The target was an AlpA family phage regulatory protein from Burkholderiales. Its binding site was a mostly helical surface that mixed charged and nonpolar side chains.

Target sequence: MTAIISQYMRRQLVAYELGISRHTLARMLKVDATFPRFFEITPGIAVIARADFDHWLRTKRLAALSATR

The starting binder was a 119-residue nanobody (VHH): QVQLVESGGGLVQAGGSLRLSCTASGRTSSILDMAWFRQAPGKEREFLATVSWESGTPYYMDSVKGRFTISRDKGKNTVYLQMDSLKPEDTAVYYCTALANDGGLKPYWGQGTQVTVSS

This is the structural model for those sequences.
């Protein structure tokens, strides 16, 4: 399936791609300072860049290699 | 396939500095991120820092933030780790890692370089 690739992601899309609820995402954002900061692209619409989200995911995968040999 | 060779390790006194280098070869166009890990004898491998190959954006673990700096030179296919204010606790084998898109997201590892910090 080919997905439509948004260059900017709102919280709903971030939660969807992580496979978590928006409530879980909100809790994660409070404790994980490494996640990209949301910014308002226009008043009332907060987003992050997909490139920054993808980079963050890769940093999480790298960090997980510490728990394995 | 990506091959990695680390260099720049050695013996240094506490408070000193070292700069590690890691040069990538092979399918270097597939590299997405470069990273540094370390492992002291009897301890688990520890993730230290990573840099996005395309953007140069770094991430650091708290244990090294403010003391270590990761950077990359795409033209030389090289990532660096500048280590300042070294402590005996930094003594370890340091490993370079490349995270590459090679039929999926795959990690590649160098052989490691020894860093020894004397008190």
């Amino acid at each position: 399936m080919t997905a439509i690739i948004s260059q900017y992601m709102r919280r709903q899309l971030v939660a969807y791609e992580l496979g978590i609820s928006r409530h879980t995402l909100a809790r994660m954002l409070k404790v994980d300072a490494t996640f990209p900061r949301f910014f308002e692209i226009t008043p009332g619409i907060a987003v992050i860049a997909r490139a920054d989200f993808d980079h963050w995911l890769r940093t999480k995968r790298l960090a997980a290699l510490s728990a394995t040999r | 396939q990506v091959q990695l060779v680390e260099s720049g390790g050695g013996l240094v006194q506490a408070g000193g500095s070292l700069r590690l280098s890691c040069t990538a070869s092979g399918r270097t166009s597939s590299i997405l991120d470069m990273a540094w890990f370390r492992q002291a004898p009897g301890k688990e491998r520890e993730f230290l820092a990573t840099v996005s190959w395309e953007s140069g954006t770094p991430y650091y673990m708290d244990s090294v933030k403010g003391r270590f700096t990761i950077s990359r030179d795409k033209g030389k296919n090289t990532v660096y780790l500048q280590m300042d204010s070294l402590k005996p606790e930094d003594t370890a084998v340091y490993y370079c890692t490349a995270l590459a898109n090679d039929g999926g997201l795959k990690p590649y590892w160098g052989q490691g370089t020894q860093v020894t910090v004397s008190s």

Residues are numbered sequentially along each chain, without an antibody numbering scheme. All complexes were modeled, so structures and binding outcomes alike were predictions rather than measurements.

In the starting model, Leu32 and Asp33 of the binder's CDR1 loop lay against target Arg58, with Asp33 forming a salt bridge. CDR2 covered target Thr34, His55 and Thr59, while CDR3 reached target Arg58, Arg61, Leu62 and Leu65. The binder's framework also took part, with Phe37 and Phe47 resting on target Leu62.

With L32I in CDR1, binding to the target would probably be compromised relative to the starting sequence. The leucine had rested against target Arg58, whereas the mutant could not be placed reliably. Isoleucine branches closer to the backbone and may have fitted this arrangement poorly. The mutation was dropped.

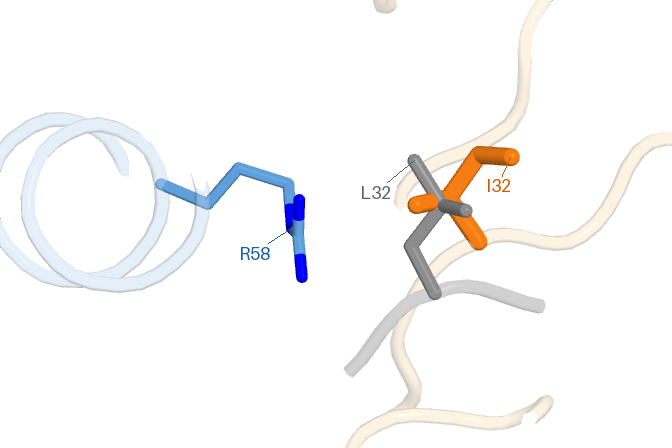
L32I near target Arg58, with the old side chain in gray, the new one in orange and target residues in blue. In every panel, a dashed line is a polar contact in that particular model; only those that persist from model to model count as bonds in the text.

Honestly, the S52G and P107E mutant looked like an improvement in predicted binding. In CDR3, binder Pro107 had touched target Leu65, while the glutamate lay along target Arg58 and formed salt bridges with it and target Arg61. In CDR2, binder Gly52 replaced the serine's packing against target His55 with a backbone hydrogen bond. The binder shifted, moving its Leu32 from target Arg58 to Ala51 and bringing its Asp33 against target His55. Pairing an acid with the arginines plausibly helped, though neither mutation was tested alone. Both were carried forward in the parent sequence, the best design so far.

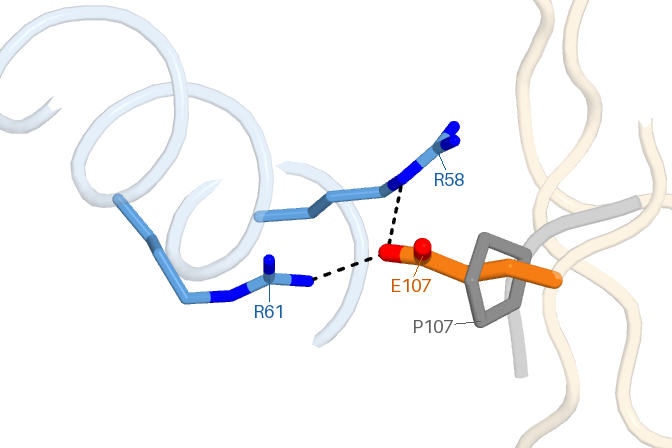
P107E with target Arg58 and Arg61, the old binder superimposed on the new pose.

The L32F mutant's predicted binding fell far short of the parent sequence's. Binder Leu32 now sat against target Ala51 and Asp54, and with phenylalanine there, no dependable complex emerged. The rigid ring may have been too bulky for that spot.

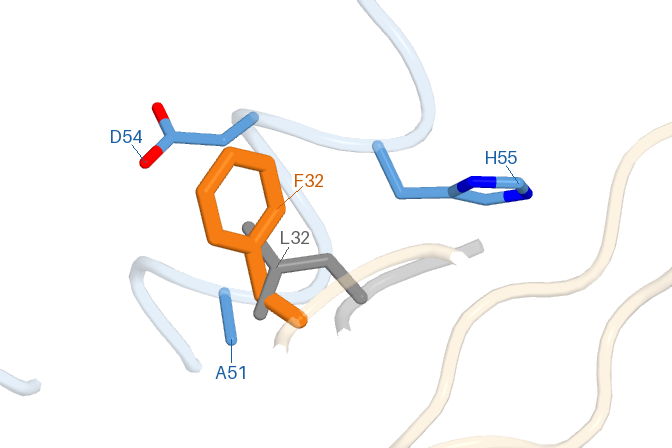
L32F beside target Ala51, Asp54 and His55.

Evaluated A98E with L99D in CDR3. This binder was predicted to bind far more weakly than the parent sequence. Binder Ala98 had only grazed target Arg58, while binder Leu99 had leaned on target Asp54 and Arg58. The mutant found no convincing placement, suggesting that a nearby arginine was not enough to make added acids favorable.

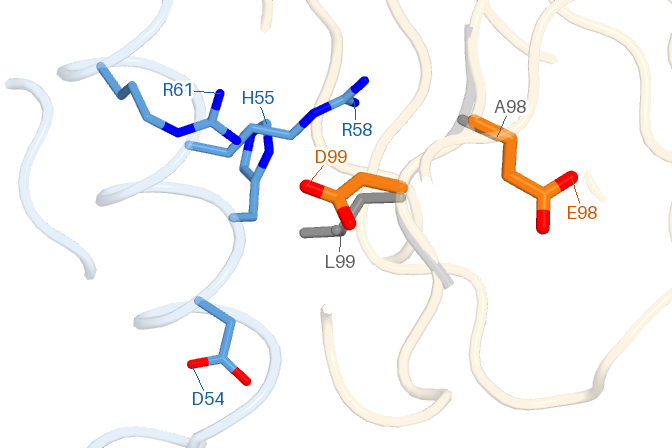
A98E and L99D overlaid on the earlier pose, with target Asp54, His55, Arg58 and Arg61.

If Y59I were made in CDR2, binding would probably be severely compromised. Binder Tyr59 had spanned target Thr34, Thr59 and Ala63, and isoleucine kept the threonines but no longer reached the alanine. The broad ring may have covered this patch better, although that small contact change did not explain so large a drop.

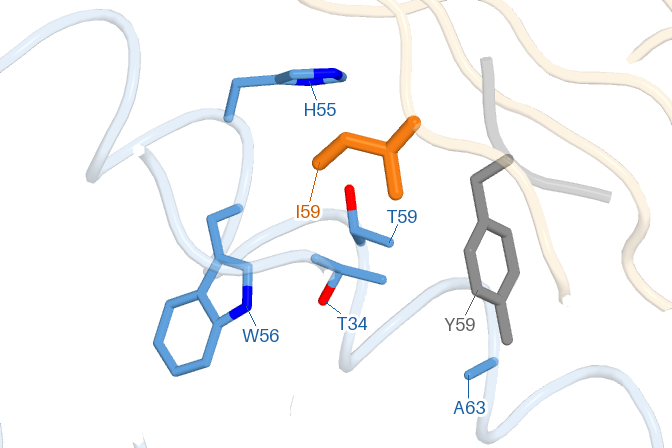
Y59I among target Thr34, His55, Trp56, Thr59 and Ala63.

The L32I mutant, now made alongside binder Gly52 and Glu107, looked like a step forward in predicted binding. Isoleucine retained the leucine's contacts with target Ala51 and Asp54 and added target His55, while binder Tyr59 lost touch with target Thr34. The same mutation had hurt when this position faced target Arg58, so its value apparently depended on the shifted pose. It joined the parent sequence.

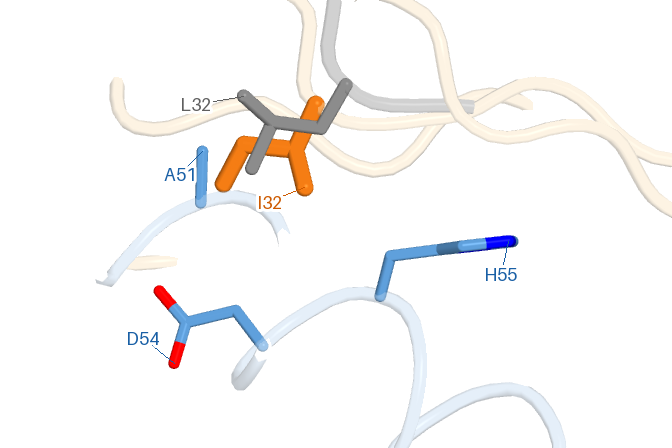
L32I beside target Ala51, Asp54 and His55.

The L99D mutant's modeled binding greatly underperformed that of the parent sequence. Binder Leu99 had lain against target Asp54 and Arg58, and aspartate alone was enough to leave the complex unresolved. It probably removed useful nonpolar surface while putting a negative charge beside target Asp54.

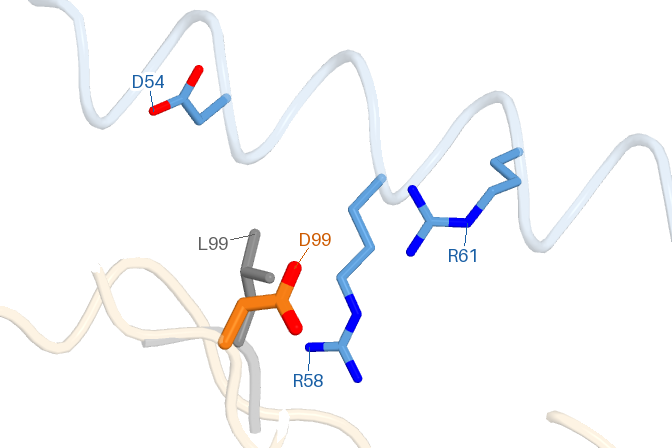
L99D with target Asp54, Arg58 and Arg61.

Evaluated D33E with T97Y. This binder was expected to bind much more weakly than the parent sequence, and its position on the target was uncertain. Binder Asp33 had hydrogen-bonded to target His55 and formed a salt bridge with target Arg58, which also hydrogen-bonded to Thr97 in the binder's CDR3. Either larger side chain could have disrupted this compact polar network.

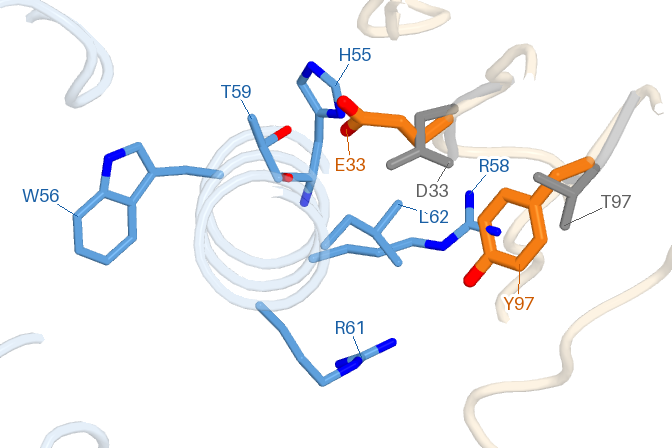
D33E and T97Y overlaid on the earlier pose, with target residues including His55, Arg58 and Leu62.

Were T97Q and A98S made in CDR3, binding would probably suffer. Binder Gln97 preserved the threonine's hydrogen bond to target Arg58, and binder Ser98 brushed that arginine as lightly as alanine had. Elsewhere, binder Met61 gained contact with target Ser66, but binder Glu107 stopped packing against target Arg58. That loss may have accounted for the decline.

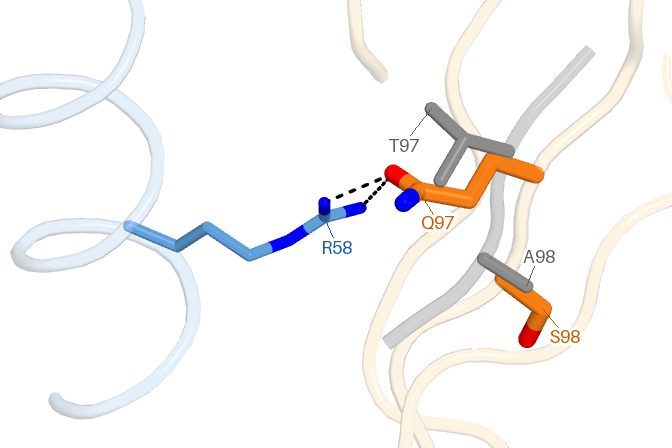
T97Q and A98S next to target Arg58.

Honestly, the G52N and E54S mutant looked like an improvement in computed binding. In CDR2, binder Asn52 traded glycine's backbone hydrogen bond to target His55 for packing against that residue and a hydrogen bond to target Asp52. Binder Glu54 had skimmed target Asp52, whereas the serine made no lasting contact. Binder Ile32 lost target Asp54, and binder Tyr59 lost target Ala63. The gain could have come from the new hydrogen bond, from less repulsion between acids, or from both. The pair entered the parent sequence.

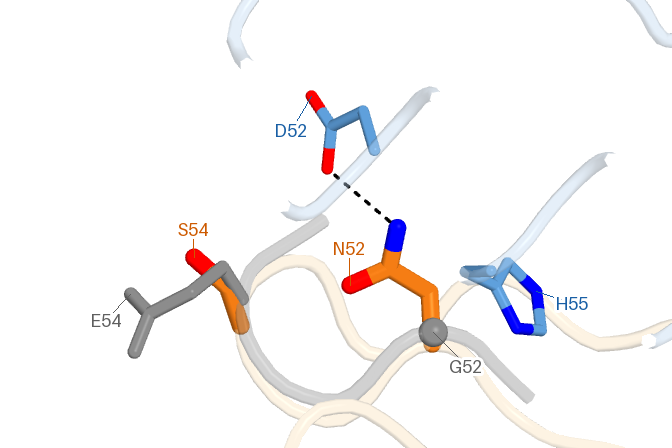
G52N and E54S with target Asp52 and His55.

With I32M and D33L in CDR1, predicted binding trailed far behind that of the parent sequence. Binder Ile32 had touched target Ala51 and His55, and binder Asp33 had linked target His55 and Arg58. No trustworthy pose remained. Leucine could supply neither the hydrogen bond nor the salt bridge, a likely cost, though methionine may also have contributed.

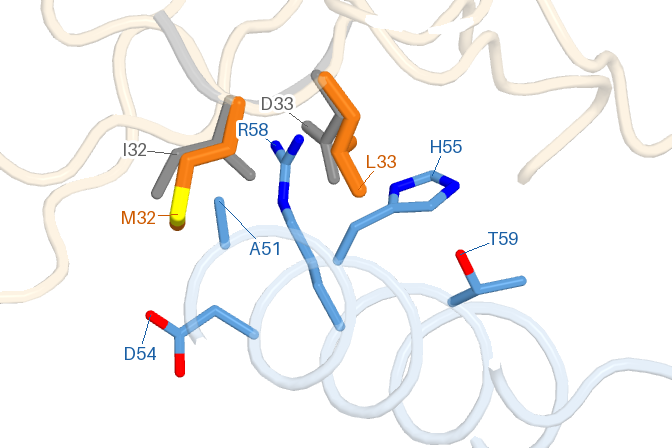
I32M and D33L overlaid on the earlier pose, with target residues including Ala51, His55 and Arg58.

Evaluated A98G with L99Y. This binder was predicted to bind about as strongly as the parent sequence. Binder Gly98 stayed at the fringe of target Arg58, and binder Tyr99 took over the leucine's contacts with target Asp54 and Arg58. An aromatic ring seemed acceptable here, at least beside glycine, but the mutations were not kept.

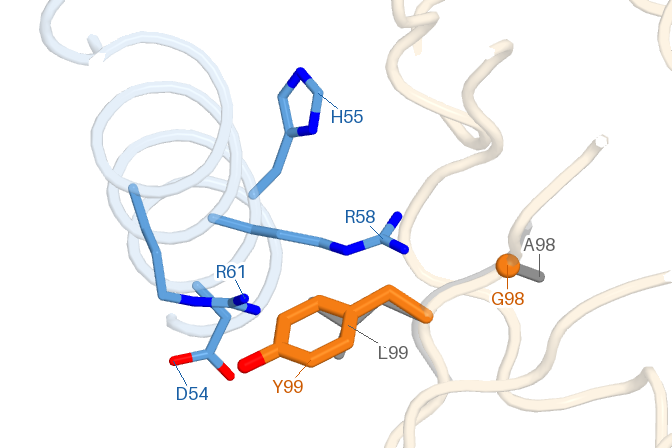
A98G and L99Y with target Asp54, His55, Arg58 and Arg61.

If D33K were made, binding would probably be badly compromised. The mutation replaced the acid that had engaged target His55 and Arg58 with a longer, positive side chain, and the binder no longer settled into a credible pose. Loss of the salt bridge and repulsion from the arginine were the likely causes.

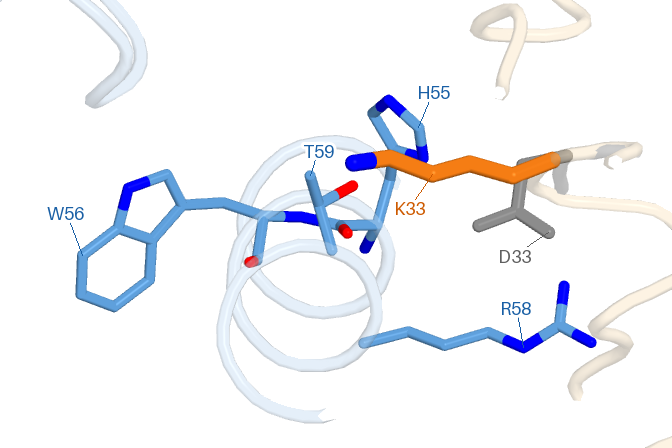
D33K overlaid on the earlier pose, with target His55, Trp56, Arg58 and Thr59.

The T50Y and L105F mutant looked like a long step backward in predicted binding. Binder Thr50 in CDR2 had nestled against target His55 and Thr59, and binder Leu105 in CDR3 against target Asp54. The mutant could not be positioned with confidence, perhaps because one or both rings crowded the helix.

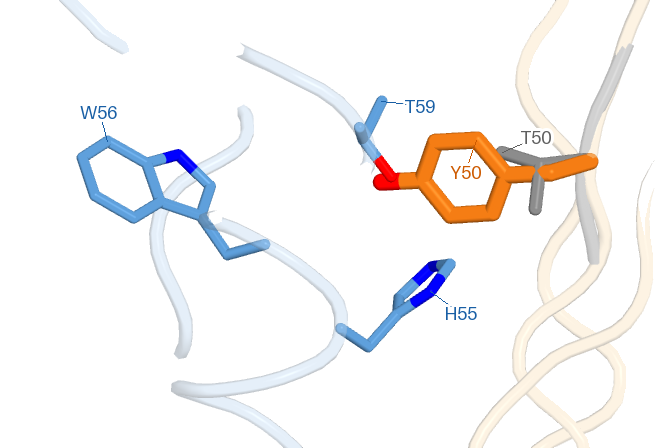
T50Y overlaid on the earlier pose, with target His55, Trp56 and Thr59.

The I32V and D33Y mutant's computed binding underperformed the parent sequence's by a wide margin. The original pair had covered target Ala51, His55 and Arg58, but the replacements gave no reliable complex. Valine offered less packing surface and tyrosine put a bulky, neutral ring in place of the acid, so either could have mattered.

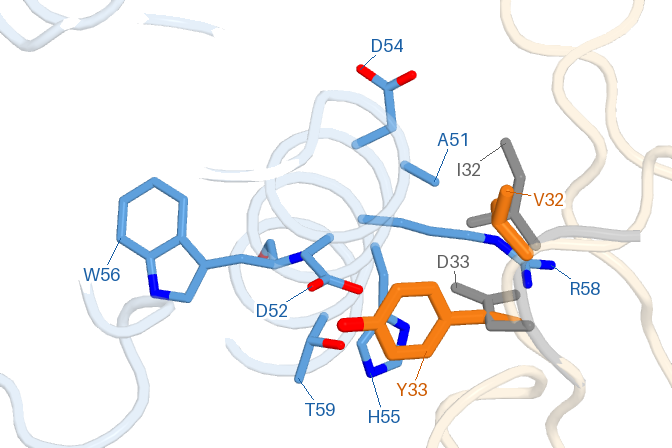
I32V and D33Y overlaid on the earlier pose, with target residues including Ala51, His55 and Arg58.

Evaluated L105F alone. This binder was predicted to bind far more weakly than the parent sequence. Binder Leu105 had rested on target Asp54, whereas phenylalanine lost that contact and only glanced off target Arg61. Both side chains are hydrophobic, so shape or size seemed to matter at this position.

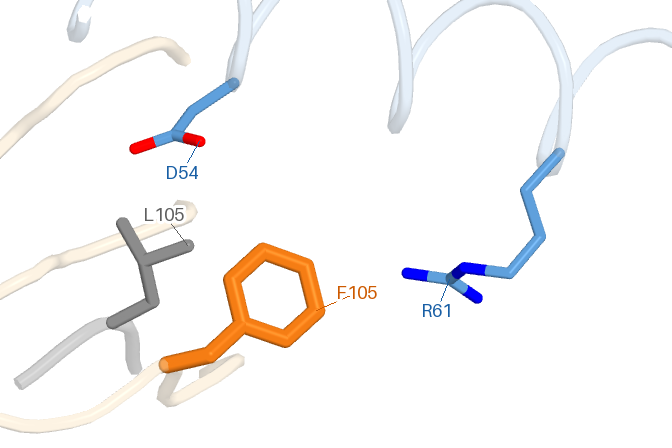
L105F with target Asp54 and Arg61.

With D33E and V51P, binding would probably be greatly weakened. Binder Asp33 had held target His55 and Arg58, while binder Val51 in CDR2 had scarcely met the histidine. The mutant had no well-defined placement. Glutamate kept the charge but may have overreached, and proline may have distorted the backbone. Their effects could not be separated.

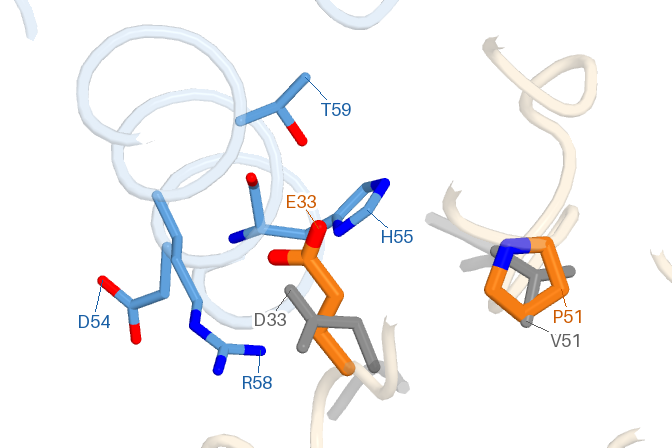
D33E and V51P overlaid on the earlier pose, with target Asp54, His55, Arg58 and Thr59.

Honestly, the I32L mutant looked like a major step backward in modeled binding. The restored leucine left target Ala51 and His55 for target Arg58, and the pose shifted. Binder Asp33 and Thr50 lost their packing against target His55, and the threonine also left target Thr59. Starting contacts returned, including binder Ala35 with target Leu62 and binder Phe37 with target Leu65. Isoleucine therefore appeared to help hold the newer arrangement.

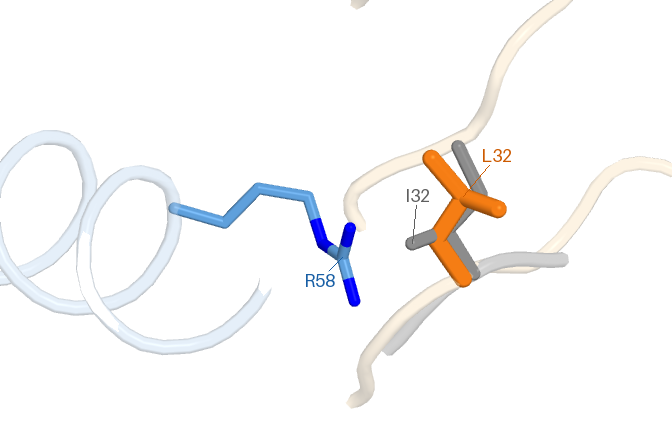
I32L near target Arg58, the old binder superimposed on the new pose.

The I32L and K106R mutant's predicted binding fell well below the parent sequence's, by a large margin. Binder Leu32 again met target Arg58 instead of Ala51 and His55. Neither lysine nor arginine at CDR3 position 106 made a persistent target contact. Given the single mutant's result, I32L probably explained the loss.

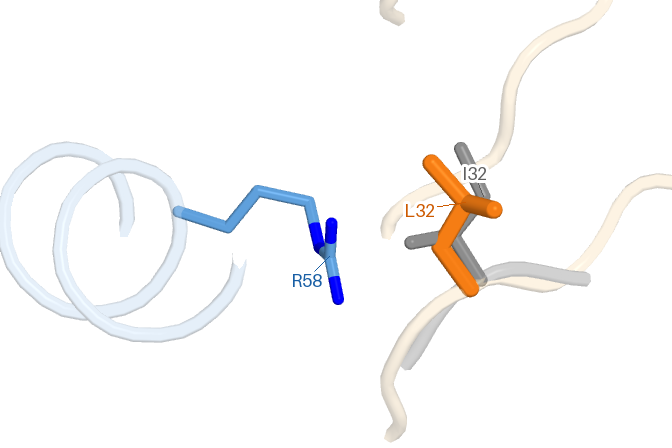
I32L in the double mutant near target Arg58, the old binder superimposed on the new pose.

The best design overall carried L32I, S52N (by way of glycine), E54S and P107E: QVQLVESGGGLVQAGGSLRLSCTASGRTSSIIDMAWFRQAPGKEREFLATVNWSSGTPYYMDSVKGRFTISRDKGKNTVYLQMDSLKPEDTAVYYCTALANDGGLKEYWGQGTQVTVSS

Its predicted binding was far better than that of the starting nanobody, although confidence in its modeled interface was only moderate.

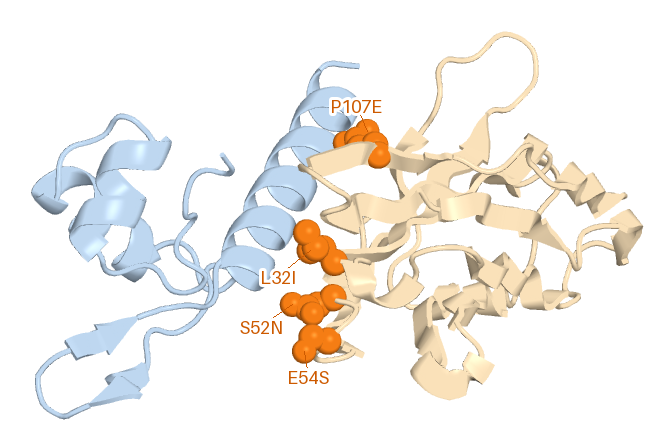
The whole final complex, with the target in pale blue, the binder in pale orange and side chains that differ from the start as orange spheres.

The predictions favored a binder organized around target His55 and Arg58. On the polar side, that meant a short acid at binder position 33 to engage both, threonine at 97 to hydrogen-bond to the arginine, and glutamate at 107 to pair with target Arg58 and Arg61. Near target Asp52, the neutral polar combination of binder Asn52 and Ser54 was preferred.

Around these, the models favored closely fitted packing: binder Ile32 against target Ala51 and His55, binder Tyr59 over target Thr34 and Thr59, and binder Leu99 and Leu105 against target Asp54. Tyrosine was tolerated at binder position 99 alongside Gly98. Binder Thr50 and the framework residues Phe37, Phe47 and Met61 completed the interface, though none was varied alone.

The predictions argued against a positive charge at binder position 33, an acid at 99, phenylalanine at 32 or 105, isoleucine at 59, and a return to leucine at 32 in the final arrangement. Every mutant that replaced binder Asp33 was predicted to bind far worse, including the double mutants that kept its charge.